The binder covers a largely hydrophobic surface on a 3'-5' exoribonuclease Rv2179c-like domain-containing protein, formed by the helices and loops near the end of the chain and by a short segment from earlier in the sequence. All structures and effects on binding described here are computed, and so are plausible estimates rather than measurements.

The target sequence is: MKTHVMLDLETMGNGSNAAIVSIGAVVFNPSNGQLGAEFEEVINLNSAAYYSDIDAPTVTWWLSQGDEARAIFLKETPKSSLKDALLEFNQWLADLGESKDICLWGNGAGFDNVILMNSFKATRIRPNFIHWNDLDVRTIVRMGRDILGINPKETLVREGVHHSALDDAKFQAKYVSEIWGKFYMVTCYDADTQAVLEAEVTE

The starting binder sequence is: SRFLTEKYQTFMRLKMQVQENVSKFAKGEKVDLERVEEIKSILEQMLADPRIKVPILRGGLSFINLVAKKLIKLVKQRQ

A model of the two together, with the target as the first chain:
């Protein structure tokens, strides 16, 4: 059985080698929207910048954000080194199951999952997830809009701190589940229901 | 979008009720035929509603409507 994990990163850059400043993750069941175990670590920027890039447009963007979103940069906010955060994330994943059974979602996977993988590579730590199980929030949202005619990303009420890695991951898990659940609802029927359609009826 | 969200919710409720009666039929228990007939009528009204344009939702409505129709026939045949 696959374990679905929604990942969200806060970064100091927008390229594939961006410095990670926060990792948020939450286990979720896309069929019913239930949230499970949570992970959150704030990463010391100096430690991340040793391995990764800081981009000026992203710095400017952070300067435009509110105090709640920027709290991760305060001196008093507890922080881990990049290496320690990645080791803690690996242990958190290992507690969930085997790496082959993890489906790691990113928004998009070409951003979050690639940036995370590059940080694992740069620090020489083997990740406890397998990249070919990665899933992309943007793909499921597009399918919801184009096939189901719904966009829960725009209609659900957001809770928590906008641009908090964990709170964003939880919101993404909720709206992905709304779409995934609707696909399941309209396409999957139990065996008895399918048998009714196959049953012969004498007129 | 709010309109469609409500229609998906209605479909889910009707689907669950049809499947519940299918399960009763499979177990040899009494099927609520009056309710299944009512659900069939509601599904036909939804399929006739020109505001419901999304093909996958229409497919689901049509599929469950067919199940309801066949269940009614099977129940009457058993009697």
């Amino acid at each position: 059985m696959k374990t679905h994990v929604m990942l969200d990163l806060e970064t100091m850059g927008n390229g594939s080698n961006a410095a990670i400043v926060s990792i948020g993750a939450v286990v979720f069941n896309p069929s019913n929207g239930q949230l499970g175990a949570e992970f959150e670590e704030v990463i010391n920027l100096n430690s991340a910048a040793y391995y990764s890039d800081i981009d000026a447009p992203t710095v400017t963007w952070w300067l435009s954000q509110g105090d709640e979103a920027r709290a991760i940069f305060l001196k008093e906010t507890p922080k881990s080194s990049l290496k320690d955060a990645l080791l803690e994330f690996n242990q958190w994943l290992a507690d969930l199951g085997e790496s082959k059974d993890i489906c790691l979602w990113g928004n998009g996977a070409g951003f979050d999952n690639v940036i995370l993988m590059n940080s694992f590579k740069a620090t020489r730590i083997r990740p406890n997830f397998i990249h070919w199980n990665d899933l992309d929030v943007r793909t499921i949202v597009r399918m919801g809009r184009d096939i189901l005619g719904i966009n829960p990303k725009e209609t659900l009420v957001r809770e928590g701190v906008h641009h908090s890695a964990l709170d964003d991951a939880k919101f993404q898990a909720k709206y992905v589940s709304e779409i995934w659940g609707k696909f399941y609802m309209v396409t999957c029927y139990d065996a008895d229901t399918q048998a009714v359609l196959e049953a012969e009826v004498t007129e | 979008s709010r309109f469609l969200t409500e229609k998906y919710q209605t479909f889910m409720r009707l689907k669950m009720q049809v499947q519940e009666n299918v399960s009763k039929f499979a177990k040899g228990e009494k099927v609520d035929l009056e309710r299944v007939e009512e659900i069939k009528s509601i599904l036909e009204q939804m399929l006739a509603d020109p505001r419901i344009k999304v093909p996958i939702l229409r497919g689901g409505l049509s599929f469950i409507n067919l199940v309801a129709k066949k269940l009614i026939k099977l129940v009457k045949q058993r009697q």

The minibinder has 79 residues and meets the target mainly through its first and third helices; every residue numbered 147 or higher belongs to the target. Each mutant is compared with the parent sequence, meaning the best design up to that point.

Predicted affinity declines with Met12Tyr and Ile56Thr. In the first helix, Tyr12 keeps the methionine's contact with target Met185. In the third, Thr56 retains Val186, reaches Leu148 and hydrogen-bonds to the Ile147 backbone, but loses the isoleucine's contact with Phe183. A small polar residue may suit this hydrophobic patch poorly, although either replacement could be responsible.

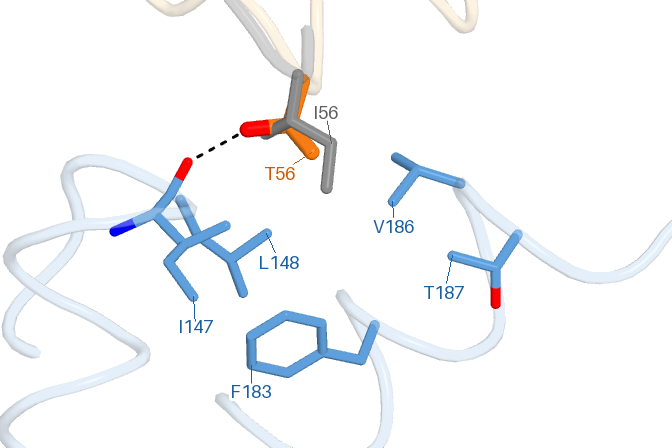
Ile56Thr is shown with the old side chain in gray, the new one in orange, and target Ile147, Leu148, Phe183 and Val186 in blue. The close-ups each come from a single predicted structure, whose polar contacts are dashed; the text follows the consensus of the predictions, so the two can differ.

In brief, the prediction for Lys15Met is far worse. Lys15, in the first helix, hydrogen-bonds to the backbone of target Met185 and Cys188 and lies against Tyr189. Methionine has a similar reach but no amino group to offer backbone carbonyls, which probably explains why the mutant cannot be placed reliably.

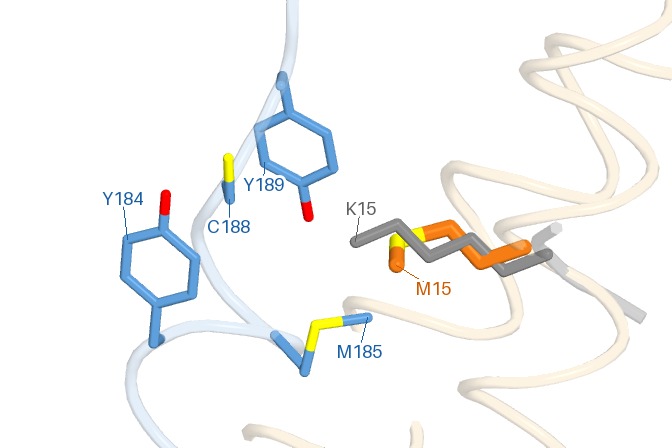
Lys15Met is shown with target Tyr184, Met185, Cys188 and Tyr189.

With Val54Ala, modelled binding goes down. Val54, in a binder loop, rests on target Leu148, whereas alanine only grazes Ile147 and Leu148. The valine's methyl groups appear to supply useful hydrophobic cover.

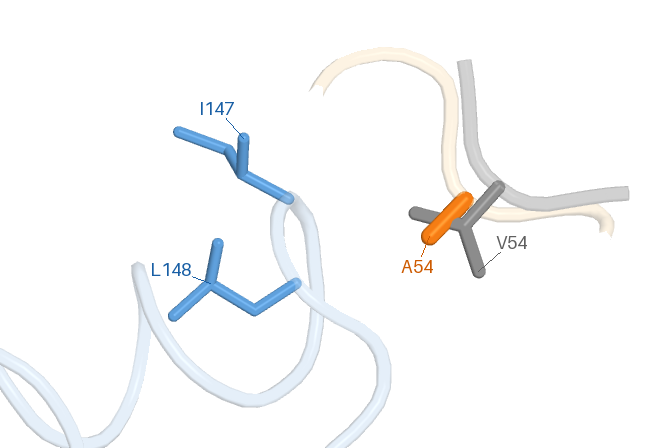
Val54Ala is shown beside target Ile147 and Leu148.

For Phe11Ile with Gln77Met, expected affinity falls below that of the parent sequence. Phe11 touches target Met185 and Val186, while isoleucine reaches only Met185. Near the end of the third helix, Met77 exchanges the glutamine's hydrogen bonds to Thr202 for nonpolar contact with Val201. Either loss could account for the decline.

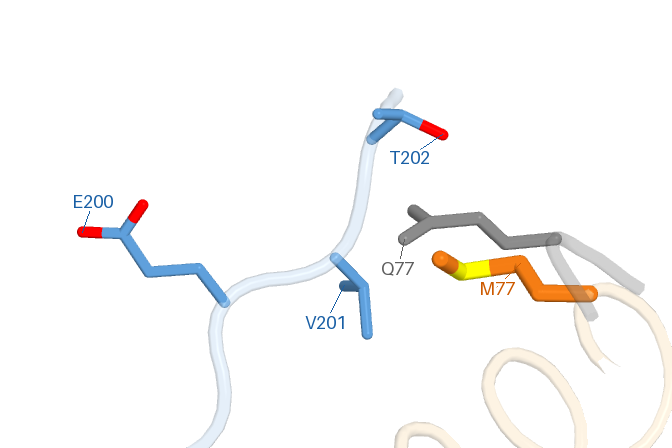
Gln77Met is shown with target Glu200, Val201 and Thr202.

The computed verdict on Ala26Arg with Phe63Tyr is much worse. In the parent sequence, Ala26 just brushes target Asp192, and Phe63 sits against Tyr189 and Leu197. The mutant yields no dependable complex, so crowding by the arginine or a poorly accommodated tyrosine hydroxyl remains conjecture.

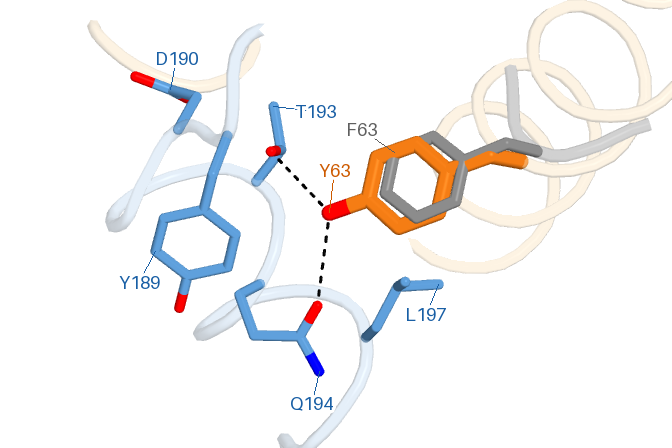
Phe63Tyr is shown among target Tyr189, Thr193 and Leu197.

With Lys15Leu and Gly60Tyr, predicted binding drops sharply. Leucine cannot make the lysine's side-chain hydrogen bonds, and tyrosine adds a large ring where Gly60, in the third helix, lightly touches target Val186 and Tyr189. Both could disrupt the fit, but the bound arrangement is too uncertain to tell.

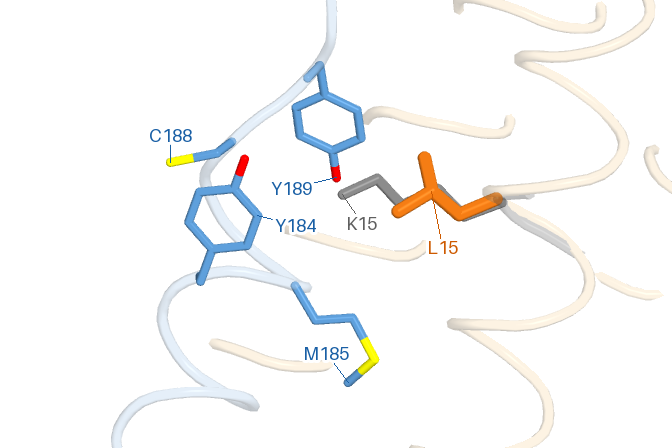
Lys15Leu is overlaid on the parent sequence's pose, beside target Met185, Cys188 and Tyr189.

Computed affinity shows no real departure from the parent sequence with Gln17Glu and Gln77Arg. Binder position 17 makes no lasting target contact with either side chain. Arg77, a hydrogen-bond donor like glutamine, still bonds to Thr202, though no longer to its backbone. Neither replacement is kept.

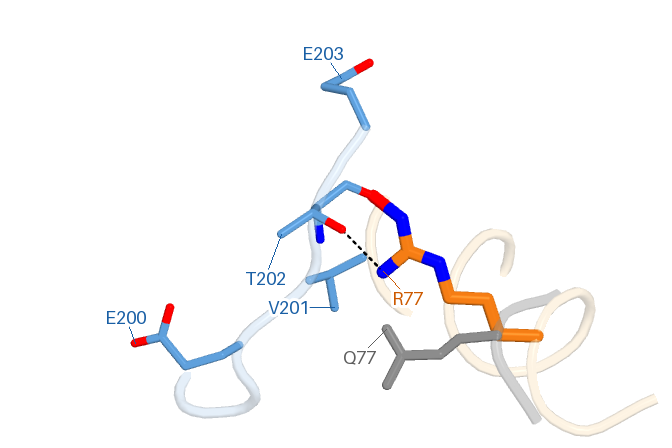
Gln77Arg is shown with target Glu200, Val201, Thr202 and Glu203.

Lys15Val with Ser23Asn is, in short, predicted to be far worse. Ser23 only skims target Asp192, whereas the short, nonpolar valine removes the amino group that links Lys15 to the target backbone. No trustworthy complex emerges, and Lys15Met suggests that this removal alone could suffice.

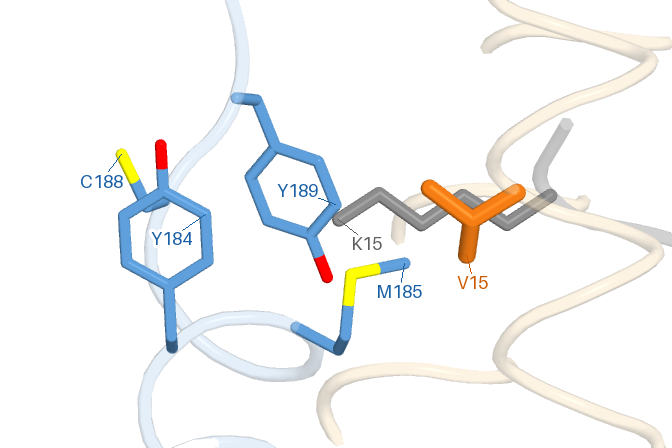
Lys15Val is shown with target Tyr184, Met185, Cys188 and Tyr189.

With Met12Ile and Ile56Phe, predicted binding goes up. Ile12 keeps the contact with target Met185. Phe56 retains Phe183 and Val186 and extends to Ile147, Leu148 and Thr187, suggesting that the ring fills this patch more completely than isoleucine does. Its contribution is not isolated from that of Ile12, and both replacements enter the parent sequence.

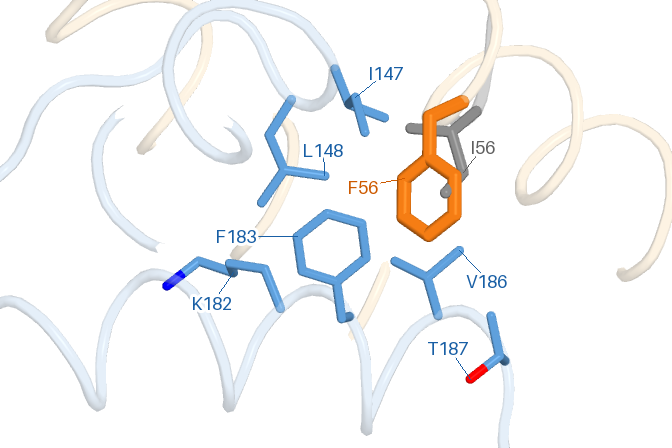
Ile56Phe is shown among target Ile147, Leu148, Phe183, Val186 and Thr187.

Modelled affinity improves on the new parent sequence with Leu74Met. This third-helix residue stays against target Val196 and Val201 but loses Ala199. Elsewhere, binder Met16 and Gln19 gain contacts, while Phe63 and Lys70 lose some. The flexible methionine may let the helices settle differently, though the contacts give no clear explanation. Met74 is carried forward.

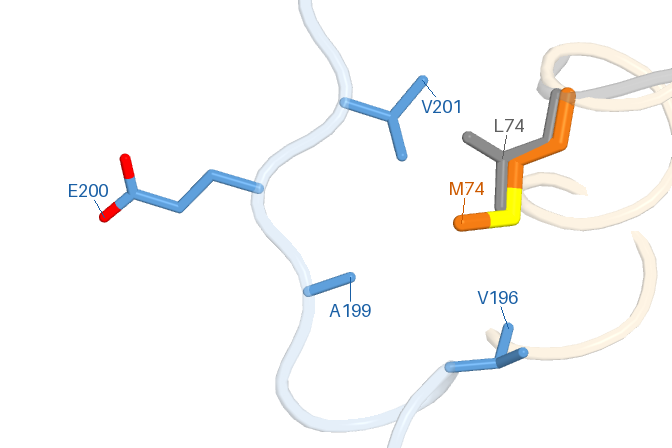
Leu74Met is shown with target Val196, Ala199, Glu200 and Val201.

The prediction for Gln19Trp with Phe56Lys comes out far worse. Gln19 hydrogen-bonds to the backbone of target Asp190 and touches Thr193, a fit that bulky tryptophan may not preserve. Lys56 would bring a charge into the hydrophobic patch around Phe183. Either could explain why the binder has no well-defined placement.

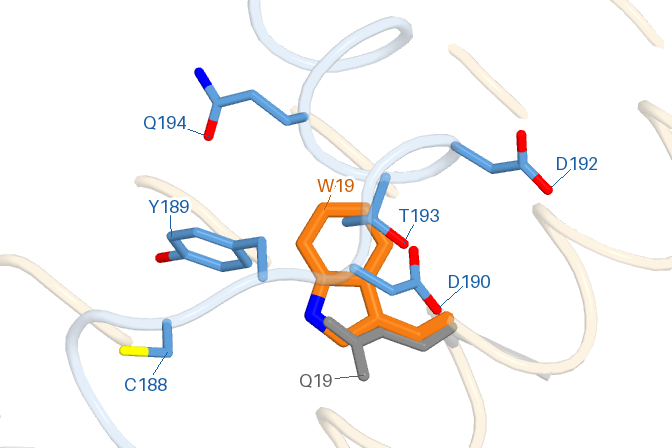
Gln19Trp is overlaid on the parent sequence's pose, near target Tyr189, Asp190, Asp192 and Thr193.

With Phe11Leu and Phe63Leu, expected binding rises. Leu11 keeps the contact with target Val186, and Leu63 touches both Tyr189 and Leu197, where the parent's phenylalanine reaches only Leu197. Binder Lys15 also gains a hydrogen bond to the Val186 backbone, and Val22 meets Thr193. The smaller side chains may together allow closer seating, and both join the parent sequence.

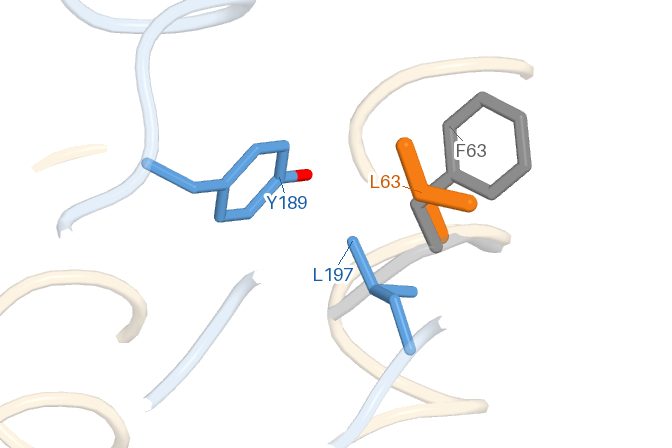
Phe63Leu is shown with target Tyr189 and Leu197.

Predicted affinity is essentially unchanged by Ile64Val with Lys73Leu. Val64 rests on target Tyr189, which the isoleucine scarcely reaches. Leu73 lies against Val201 and Glu203 but forfeits the lysine's salt bridge to Glu203. These effects may be small or may cancel, and the parent sequence stands.

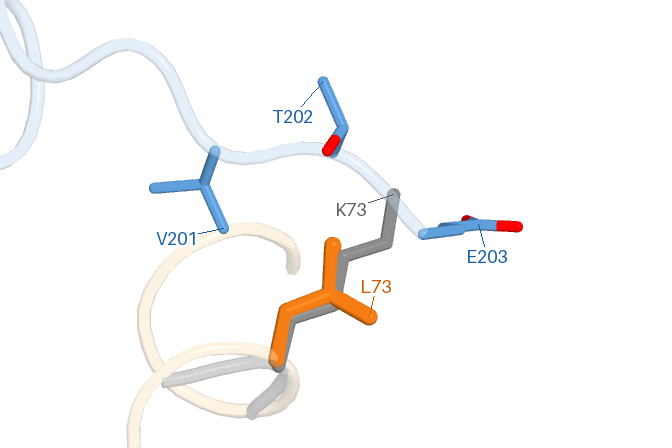
Lys73Leu is shown with target Val201, Thr202 and Glu203.

Put simply, Tyr8Trp with Phe56Tyr is computed to be far worse. In the first helix, Trp8 keeps a hydrogen bond to the backbone of target Leu148 but trades Ile150 for Met185. Tyr56 loses Thr187 and brings a hydroxyl to a mostly nonpolar patch. Binder Leu11 and Lys15 also lose their links to Val186, so the larger side chains may unseat their neighbours, although these shifts hardly explain so large a decline.

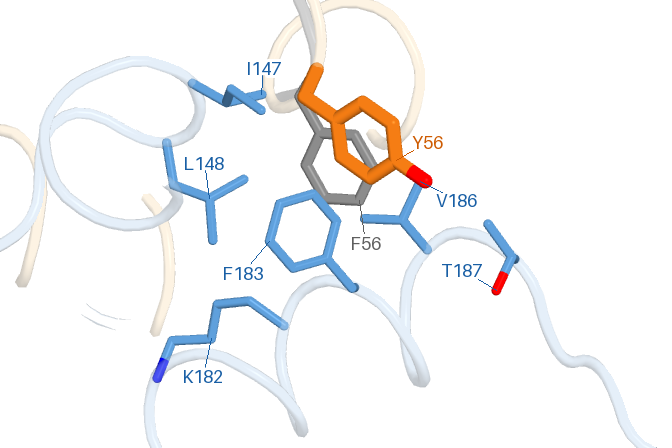
Phe56Tyr is shown among target Ile147, Leu148, Phe183, Val186 and Thr187.

With Tyr8Glu and Lys15Thr, modelled binding falls steeply. Besides its hydrogen bond, Tyr8 lays its ring among target Leu148, Ile150, Lys182 and Val186, a surface that glutamate would probably cover poorly. Threonine seems too short to reach the carbonyls held by Lys15. No reliable complex is available to separate these effects.

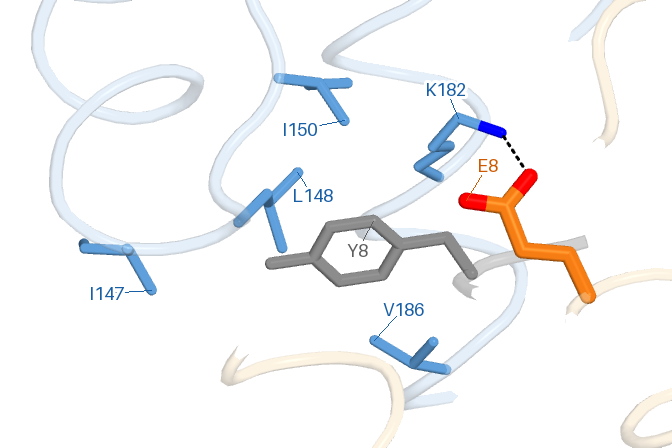
Tyr8Glu is shown with target Leu148, Ile150, Lys182 and Val186.

Expected affinity declines greatly with Tyr8Arg and Gln19Met. Arginine substitutes a flexible, charged chain for the ring beside target Lys182, and methionine cannot reproduce the glutamine's hydrogen bond to the Asp190 backbone. Both are plausible causes, but the mutant's position on the target is unresolved.

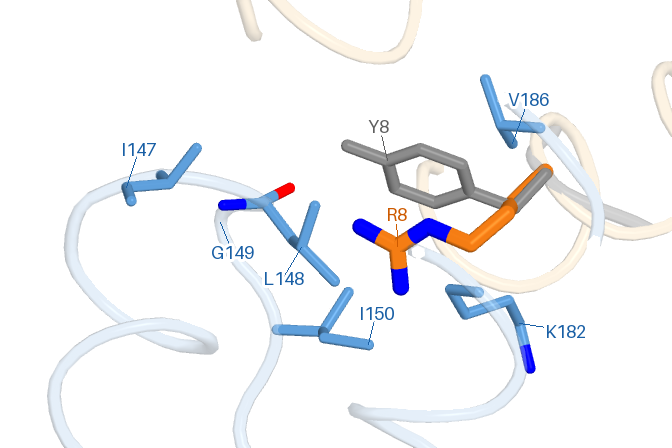
Tyr8Arg is overlaid on the parent sequence's pose, beside target Leu148, Ile150, Lys182 and Val186.

The best design of the series carries Phe11Leu, Met12Ile, Ile56Phe, Phe63Leu and Leu74Met, and is predicted to bind far better than the starting binder.

Its sequence is: SRFLTEKYQTLIRLKMQVQENVSKFAKGEKVDLERVEEIKSILEQMLADPRIKVPFLRGGLSLINLVAKKLIKMVKQRQ

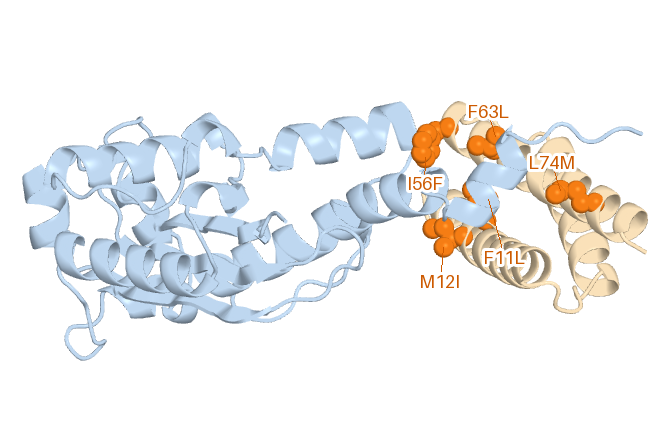
The final complex is shown with the target in pale blue, the binder in pale orange, and the side chains that differ from the start as orange spheres.

On this target, the predictions favor hydrophobic cover combined with hydrogen bonds to exposed backbone. The clearest preference is for lysine at binder position 15, which bonds to the backbone of Met185, Val186 and Cys188; every mutant lacking it fares far worse. Tyr8 and Gln19 appear to play similar roles at target Leu148 and Asp190, although they are only replaced alongside other residues.

The favored nonpolar side chains are phenylalanine at 56 for the patch around target Phe183, valine at 54 against Leu148, and methionine at 74 against Val196 and Val201. Leucines at 11 and 63 are favored as a pair, and isoleucine at 12 in company with Phe56. Positions 73 and 77, facing the target's tail, seem more tolerant. The predictions argue against removing the amino group at 15 or trimming 54 to alanine and, less certainly because the replacements are paired, against polar or charged residues at 56, a charge at 8, and added bulk at 19 or 60.